# A nanobody interface with an HTH cro/C1-type domain-containing protein

## The starting design

The starting design is a 122-residue nanobody that sits against helices and connecting loops of its target, an HTH cro/C1-type domain-containing protein.

Target sequence: MKLSNNLKKYRKNIGLTQAELAELVKVSRKTINTLENGLYVPSTMLSLSIAKILNLTVEDIFFIEL

Starting nanobody: EVQLLESGGGEVQPGGSLRLSCAASGFNLSNHRLSWYRQAPGKQREWVSVILSDGEIYYAESVKGRFTISRDNAKNTLYLQMSSLRAEDTAVYYCTSVGKISRRDTPQKAYWGQGTLVTVKP

Predicted complex (target, then binder):
């Protein structure tokens, strides 16, 4: 069971770089990069912050794969 | 036809002020995520400011304290008030508008204007 995401797609769609999203949600660019590559499971707070910045719900972005 | 049209760009001296406007037609800006971006010659486009759909406002550190984003829902227009302008603010400025996605499998639509040029002369 694995957490998957479409963050890169949605971030690029609204024109934000990894660094810009990171600044908005107050994490490092590396955190955004590892998150997008499936190497990092975000906290609930980070997931909600990302969703708010992108005008999406958490479930629009993140989902569980078996 | 959905359209965003920026205006108000021009030449100013350092320390000067400009107000950019972004008029929307074919859709309502209310409850949208509204942003300004800019792209200097030879550089990547960068984010400048955003009003989230809930009304929260954020600025890039490079413009914080000098730029003010706002909207007038009656005129269906987004604004960027720029003051204390510097040479590094020279860029083409673009507005964007993003509505809420209605279904997870539906692409989120982002509308972009064609841009207005701001030149801050040395």
């Amino acid at each position: 069971m694995k957490l998957s995401n479409n963050l890169k797609k949605y971030r690029k769609n609204i024109g934000l770089t990894q660094a810009e999203l990171a600044e908005l949600v107050k994490v490092s660019r590396k955190t955004i990069n590892t998150l997008e590559n499936g190497l990092y499971v975000p906290s609930t707070m980070l997931s909600l912050s990302i969703a708010k910045i992108l005008n999406l719900t958490v479930e629009d972005i993140f989902f569980i794969e078996l | 036809e959905v359209q965003l049209l920026e205006s108000g760009g021009g030449e100013v001296q350092p320390g000067g002020s400009l107000r950019l406007s972004c008029a929307a037609s074919g859709f309502n800006l209310s409850n949208h995520r509204l942003s300004w971006y800019r792209q200097a010659p030879g550089k990547q486009r960068e984010w400048v400011s955003v009003i989230l759909s809930d009304g929260e406002i954020y600025y890039a550190e490079s413009v914080k304290g000098r730029f003010t984003i706002s909207r007038d829902n009656a005129k269906n227009t987004l604004y960027l008030q720029m003051s204390s302008l510097r040479a590094e603010d020279t860029a083409v400025y673009y507005c964007t508008s993003v509505g809420k996605i209605s279904r997870r499998d539906t692409p989120q639509k982002a509308y972009w204007g064609q841009g207005t040029l701001v030149t801050v002369k040395p």

All structures and effects on binding are computed with a model rather than measured. Numbering is sequential along each chain, not by an antibody scheme, and residues belong to the binder unless marked as the target's.

In the framework, Tyr37 and Trp112 meet the loop around target Gly15, while Trp47 covers target Leu16, Glu20 and Leu24. Arg33 of CDR1 and Leu52 and Tyr58 of CDR2 gather around target Ile53, and Glu56 forms a salt bridge with target Lys52. CDR3 runs across target Asn13, Ile14 and Leu54 to Leu56. Each round is compared with the parent sequence, the best design up to that point, and substitutions carry forward only where stated.

## CDR3 and the loop around target Asn55

In round 1, K100R is introduced into CDR3 and gives a predicted affinity that is conserved. Lys100 rests against target Asn55, whereas arginine only grazes that residue and its neighbours. The lysine's packing therefore seems to contribute little.

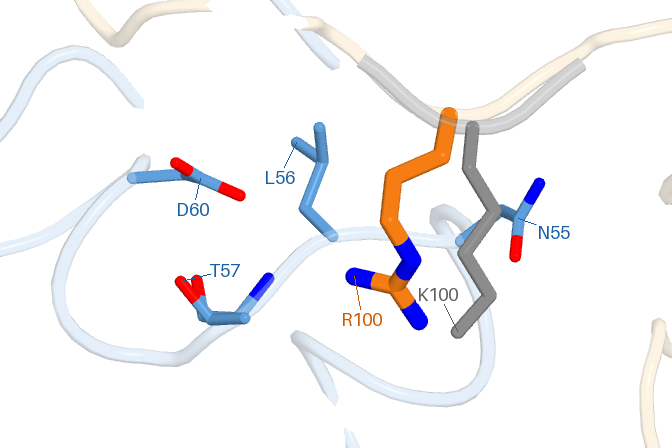
K100R beside target Asn55, Leu56, Thr57 and Asp60, with the old side chain gray, the new one orange and target residues blue. Dashes in these pictures mark polar contacts in a single prediction; only those that persist from model to model count as bonds in the text.

Round 2 tests Q108T: a worse binder, by prediction. Gln108 hydrogen-bonds to the backbone of target Leu54, bonds through its own backbone to target Asn13 and lies against target Leu56. Threonine keeps only a faint contact with target Asn13, and Val98 loses its backbone bond to target Asn55. The short, branched side chain probably cannot span this site.

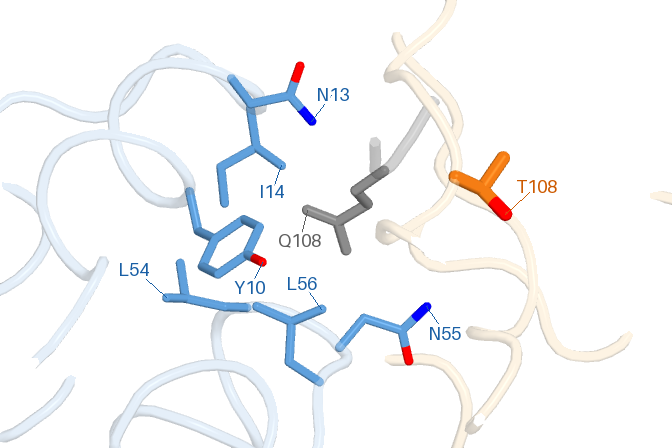
Q108T with target Tyr10, Asn13, Leu54 and Leu56.

With G99S/Q108W included in round 3, the binder is expected to track the parent sequence closely. Ser99 preserves glycine's backbone bond to target Asn55. Trp108 retains the bond to target Leu54 and spreads over target Tyr10, Asn13, Ile14 and Leu56, suggesting that bulk is acceptable when the side chain still donates a hydrogen bond.

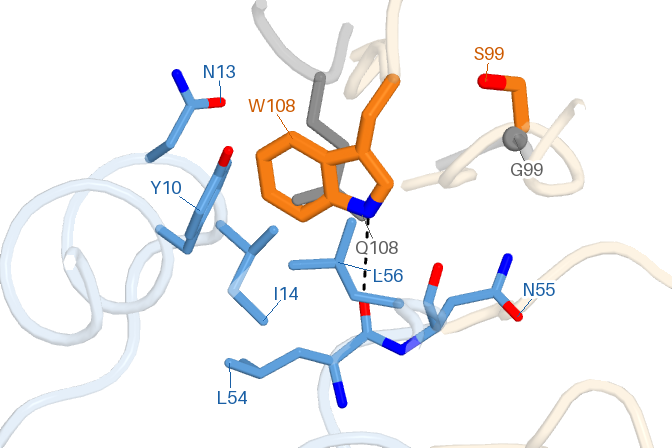
G99S/Q108W with target Tyr10, Asn13, Ile14 and Leu54 to Leu56.

Round 4 examines G99Q/R104W, and the prediction is reduced binding. Gln99 loses the backbone bond to target Asn55. Further along CDR3, Arg104 skims target Tyr10, Glu59 and Asp60, while tryptophan finds no lasting contact. Either the lost bond or the removal of a positive charge near acidic residues could be responsible.

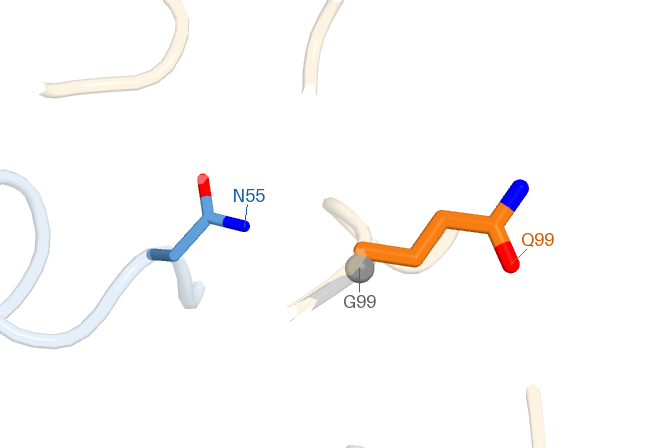
G99Q beside target Asn55.

Introduced in round 5, V98L/I101N leaves the modelled affinity about the same. Leu98 still meets target Ile14 but lacks valine's backbone bond to target Asn55. Asn101 lies against target Leu56 as isoleucine does, so this contact apparently tolerates a polar residue.

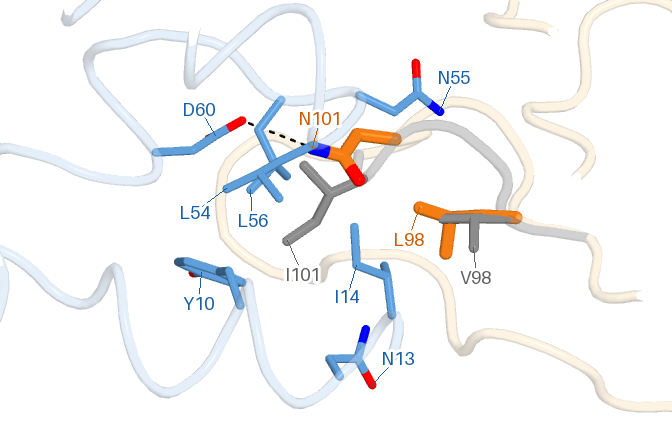
V98L/I101N with target Ile14, Asn55, Leu56 and their neighbours.

## CDR2 and the edges of CDR3

Round 6 brings L52E/D54S to CDR2: a far worse binder in the model. Leu52 originally presses against target Lys52 and Ile53, while Asp54 only brushes the same lysine. The variant cannot be placed reliably on the target, so its contacts are unknown. A charge at a hydrophobic contact is a plausible cause, although the substitutions are not tested separately.

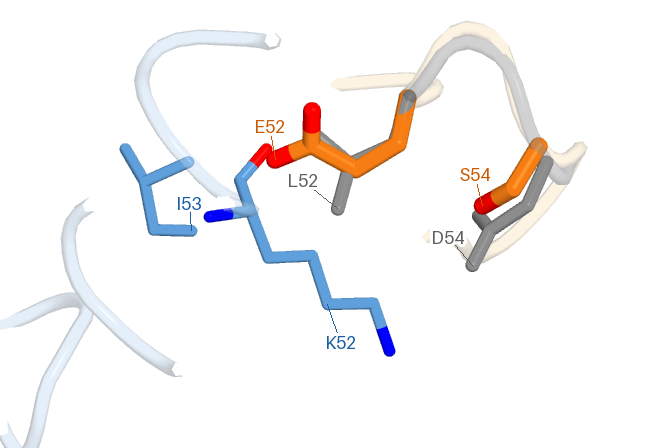
L52E/D54S with target Lys52 and Ile53.

Carrying Y59F/R104Y in round 7, the binder is predicted to underperform the parent sequence. Position 59 in CDR2 stays in marginal contact with target Glu23, and Tyr104 gives up arginine's light contacts with target Tyr10, Glu59 and Asp60. These small differences do not clearly explain the decline.

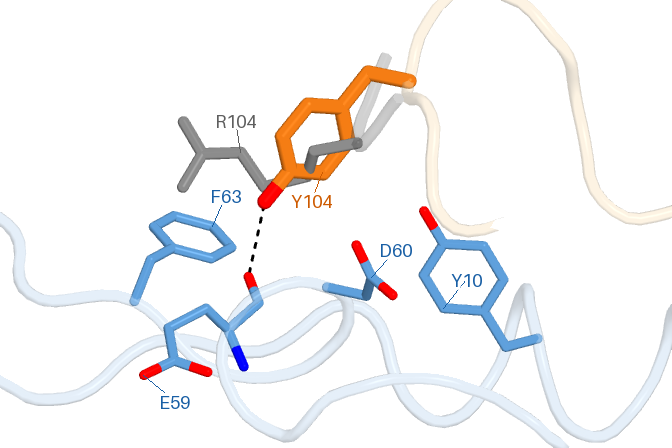
R104Y with target Tyr10, Glu59, Asp60 and Phe63.

Round 8 looks at K109E, with essentially no predicted effect on binding. Neither side chain at this CDR3 position engages the target consistently, which may be why charge reversal is tolerated. Ile101 gains a contact with target Tyr10 without evident benefit.

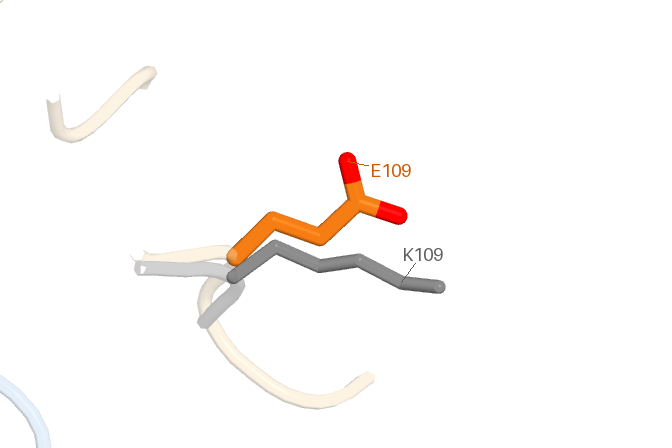
K109E, with no target residue near enough to be drawn.

Introduced in round 9, L52M/I101L compromises the computed affinity. Met52 keeps leucine's contact with target Ile53 but loses target Lys52, while Leu101 reaches target Tyr10 and Asp60 in addition to target Leu56. The broader CDR3 contact may fail to offset a poorer fit in CDR2, though either substitution could carry the cost.

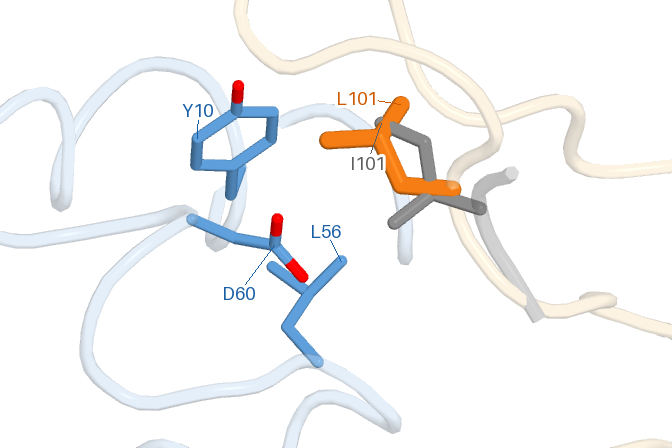
I101L with target Tyr10, Leu56 and Asp60.

Round 10 tests P107L: a better binder, by prediction. Pro107 in CDR3 has no persistent partner, whereas leucine settles against target Lys9, Tyr10 and Asn13. It probably helps by burying the aromatic ring and neighbouring aliphatic surface on this helix. P107L enters the parent sequence.

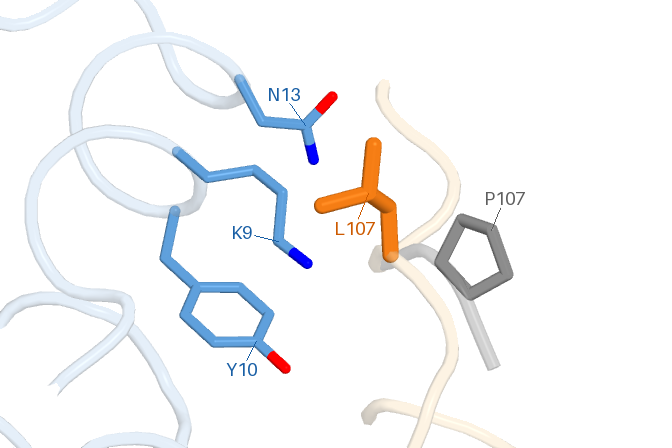
P107L with target Lys9, Tyr10 and Asn13.

## CDR1 and the helix end at target Ile53

With R33N/K100R included in round 11, the binder is expected to outbind the parent sequence. Arg33 hydrogen-bonds to the backbone of target Ile53; asparagine bonds to the backbones of both target Lys52 and Ile53 and still rests on target Asn55. Lys100 and Ser53 both bond to target Asn55 in the parent sequence. Those bonds disappear, and one from the Asn31 backbone appears.

A compact amide suits the exposed carbonyls at a helix end. Since K100R alone is neutral in round 1, R33N is the likelier contributor, although the background differs. Both substitutions carry forward.

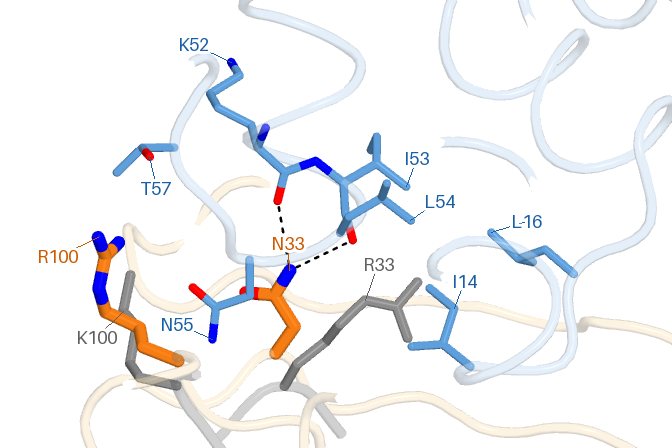
R33N/K100R with target Lys52, Ile53, Leu54 and Asn55.

Round 12 examines N33A, and the model indicates reduced binding. Alanine still touches target Asn55, but its side chain cannot bond to the target backbone. The Ser53 bond to target Asn55 returns, and Arg100 and Ile101 gain packing, without making up the loss. This supports a role for the Asn33 amide.

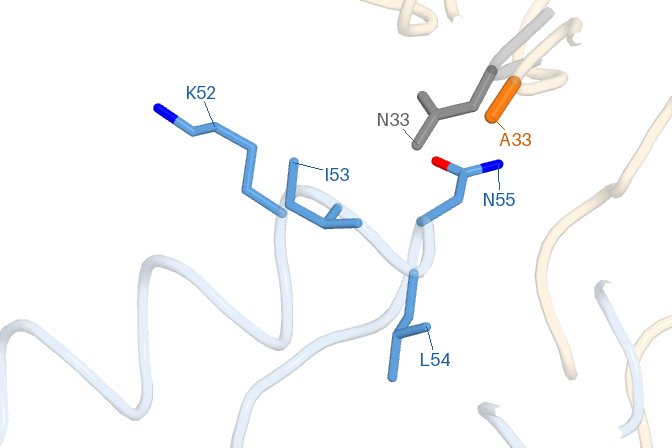
N33A with target Lys52 to Asn55.

Introduced in round 13, N33L/L107P severely compromises the predicted affinity. Leu33 keeps contact with target Asn55 but loses the bonds to the helix end, and proline withdraws from target Lys9, Tyr10 and Asn13. A restored Ser53 bond and a salt bridge from Asp54 to target Lys52 do not compensate. The large drop is consistent with removing two useful features together.

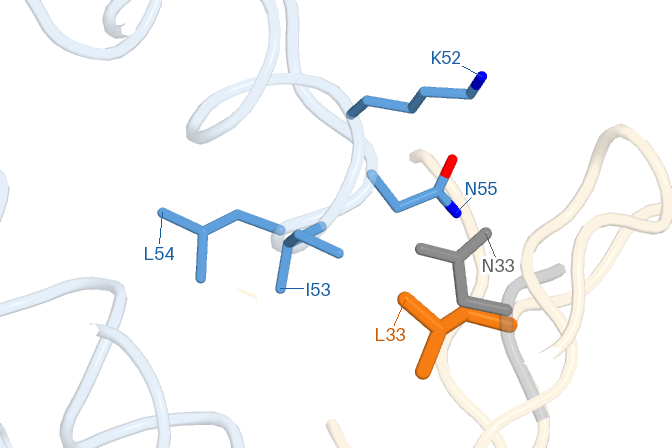
N33L with target Lys52 to Asn55.

## CDR3 between target Tyr10 and Leu54

Round 14 tests Q108N: no appreciable change in modelled binding. In the parent sequence, Gln108 now bonds to the backbones of target Leu54 and Asn55. Asparagine keeps the former bond, also bonds to target Asn13 and the backbone of target Tyr10, and nestles among target Tyr10, Ile14 and Leu56. Leu107 picks up target Leu56 as Ile101 releases it. Either neutral amide appears to serve, and Gln108 stays.

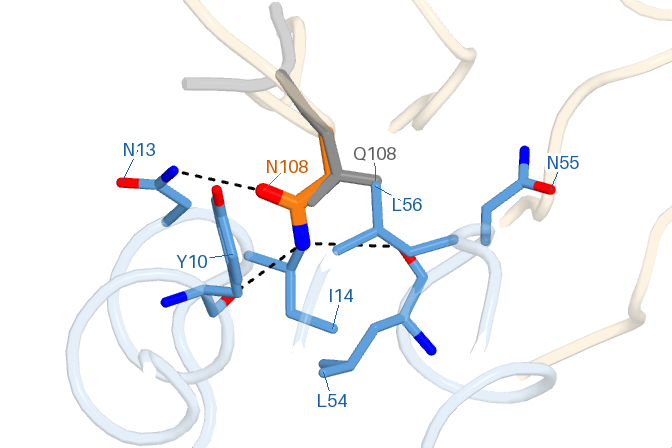
Q108N with target Tyr10, Asn13, Ile14 and Leu54 to Leu56.

Carrying Q108D in round 15, the binder is predicted to underperform the parent sequence. Aspartate loses glutamine's hydrogen bonds and packing, and merely grazes target Asn13. It resembles asparagine in size, so the likely problem is a charged group that cannot donate to backbone carbonyls.

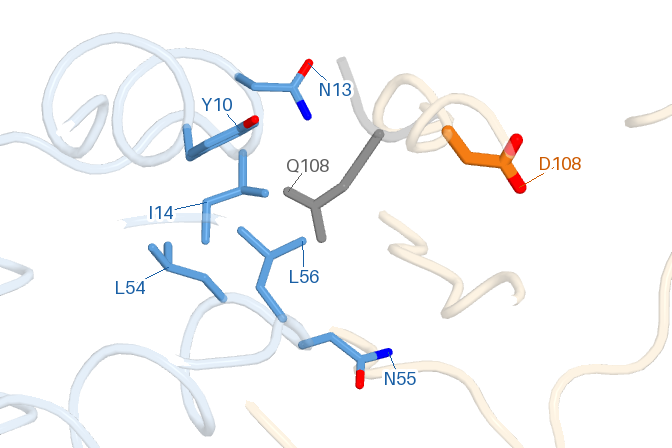
Q108D with target Asn13, Leu54, Asn55 and Leu56.

Round 16 looks at V98N/Q108I, for which the prediction is weaker binding. Asn98 retains valine's contacts and adds a bond to the backbone of target Leu54. Ile108 keeps only the packing against target Leu56, a contact that Ile101 loses. The result fits a need for a suitable donor at position 108, though a cost from V98N cannot be excluded.

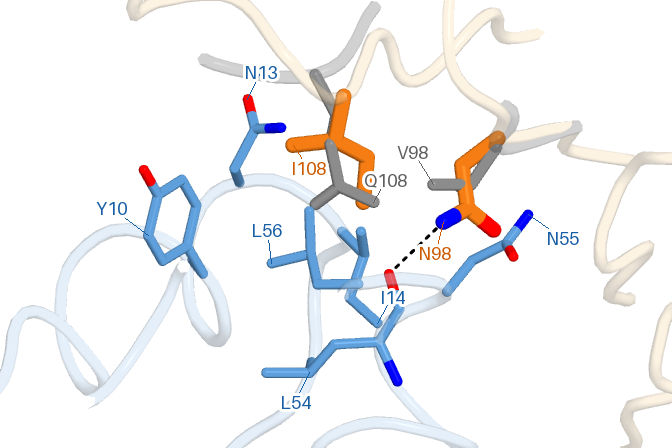
V98N/Q108I with target Ile14, Leu54, Asn55 and Leu56.

Introduced in round 17, R104Y/T106D improves the predicted affinity. In the parent sequence, Arg104 now bonds through its backbone to target Tyr10 and leans on target Asp60, whereas tyrosine holds no stable contact. Thr106 brushes target Tyr10, and aspartate lightly touches target Lys9 as well. Attraction to that lysine is possible, but the contacts do not explain the gain. R104Y also appears in the unfavorable pair of round 7, and neither substitution can be credited alone. Both carry forward.

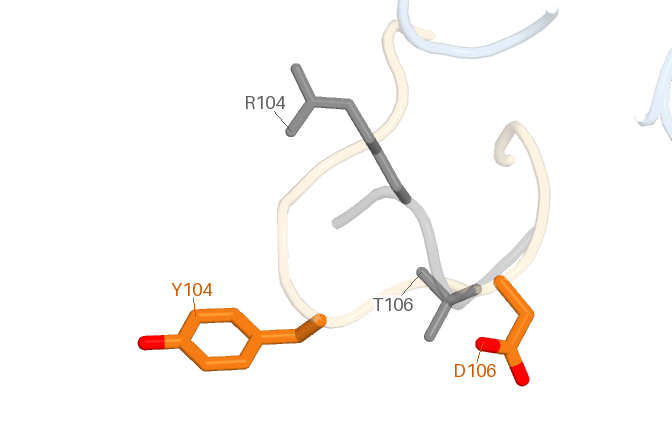
R104Y/T106D, with the old binder laid onto the new pose and no target residue near enough to be drawn.

## The complete interface

The best design overall carries R33N/K100R/R104Y/T106D/P107L. Its interface is modelled with confidence, and its predicted binding is far better than that of the starting design.

Final nanobody: EVQLLESGGGEVQPGGSLRLSCAASGFNLSNHNLSWYRQAPGKQREWVSVILSDGEIYYAESVKGRFTISRDNAKNTLYLQMSSLRAEDTAVYYCTSVGRISRYDDLQKAYWGQGTLVTVKP

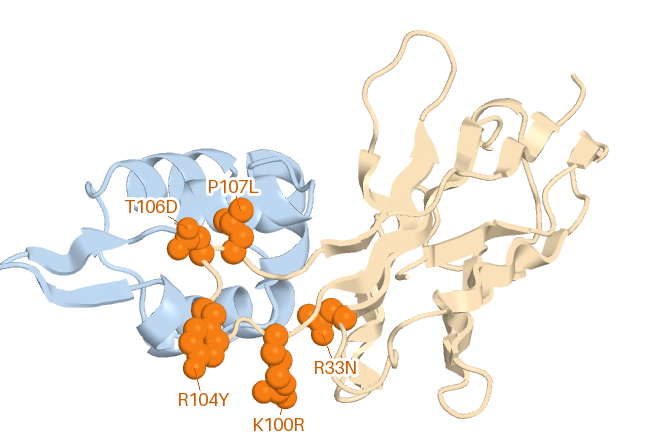
The whole final complex, with the target pale blue, the binder pale orange and side chains that differ from the start as orange spheres.

For this target, the predictions favor neutral hydrogen-bond donors facing exposed backbone, flanked by hydrophobic packing. Asparagine is preferred at position 33, against the backbone of target Lys52 and Ile53. Position 108 favors a donor that reaches target Leu54, meaning glutamine, asparagine or, at least alongside G99S, tryptophan. Leucine is favored at position 107 over target Tyr10, and appears worth keeping at position 52. Tyr37, Trp47, Glu56, Tyr58 and Trp112 contact the target in both the starting and final designs, but are never varied. Tyr104 and Asp106 are supported only as a pair, while positions 100 and 109 tolerate the substitutions tried.

The predictions disfavor nonpolar residues at position 33, proline at 107, and threonine or aspartate at 108. Paired substitutions also argue, less firmly, against isoleucine at 108, glutamine at 99, and glutamate or methionine at 52.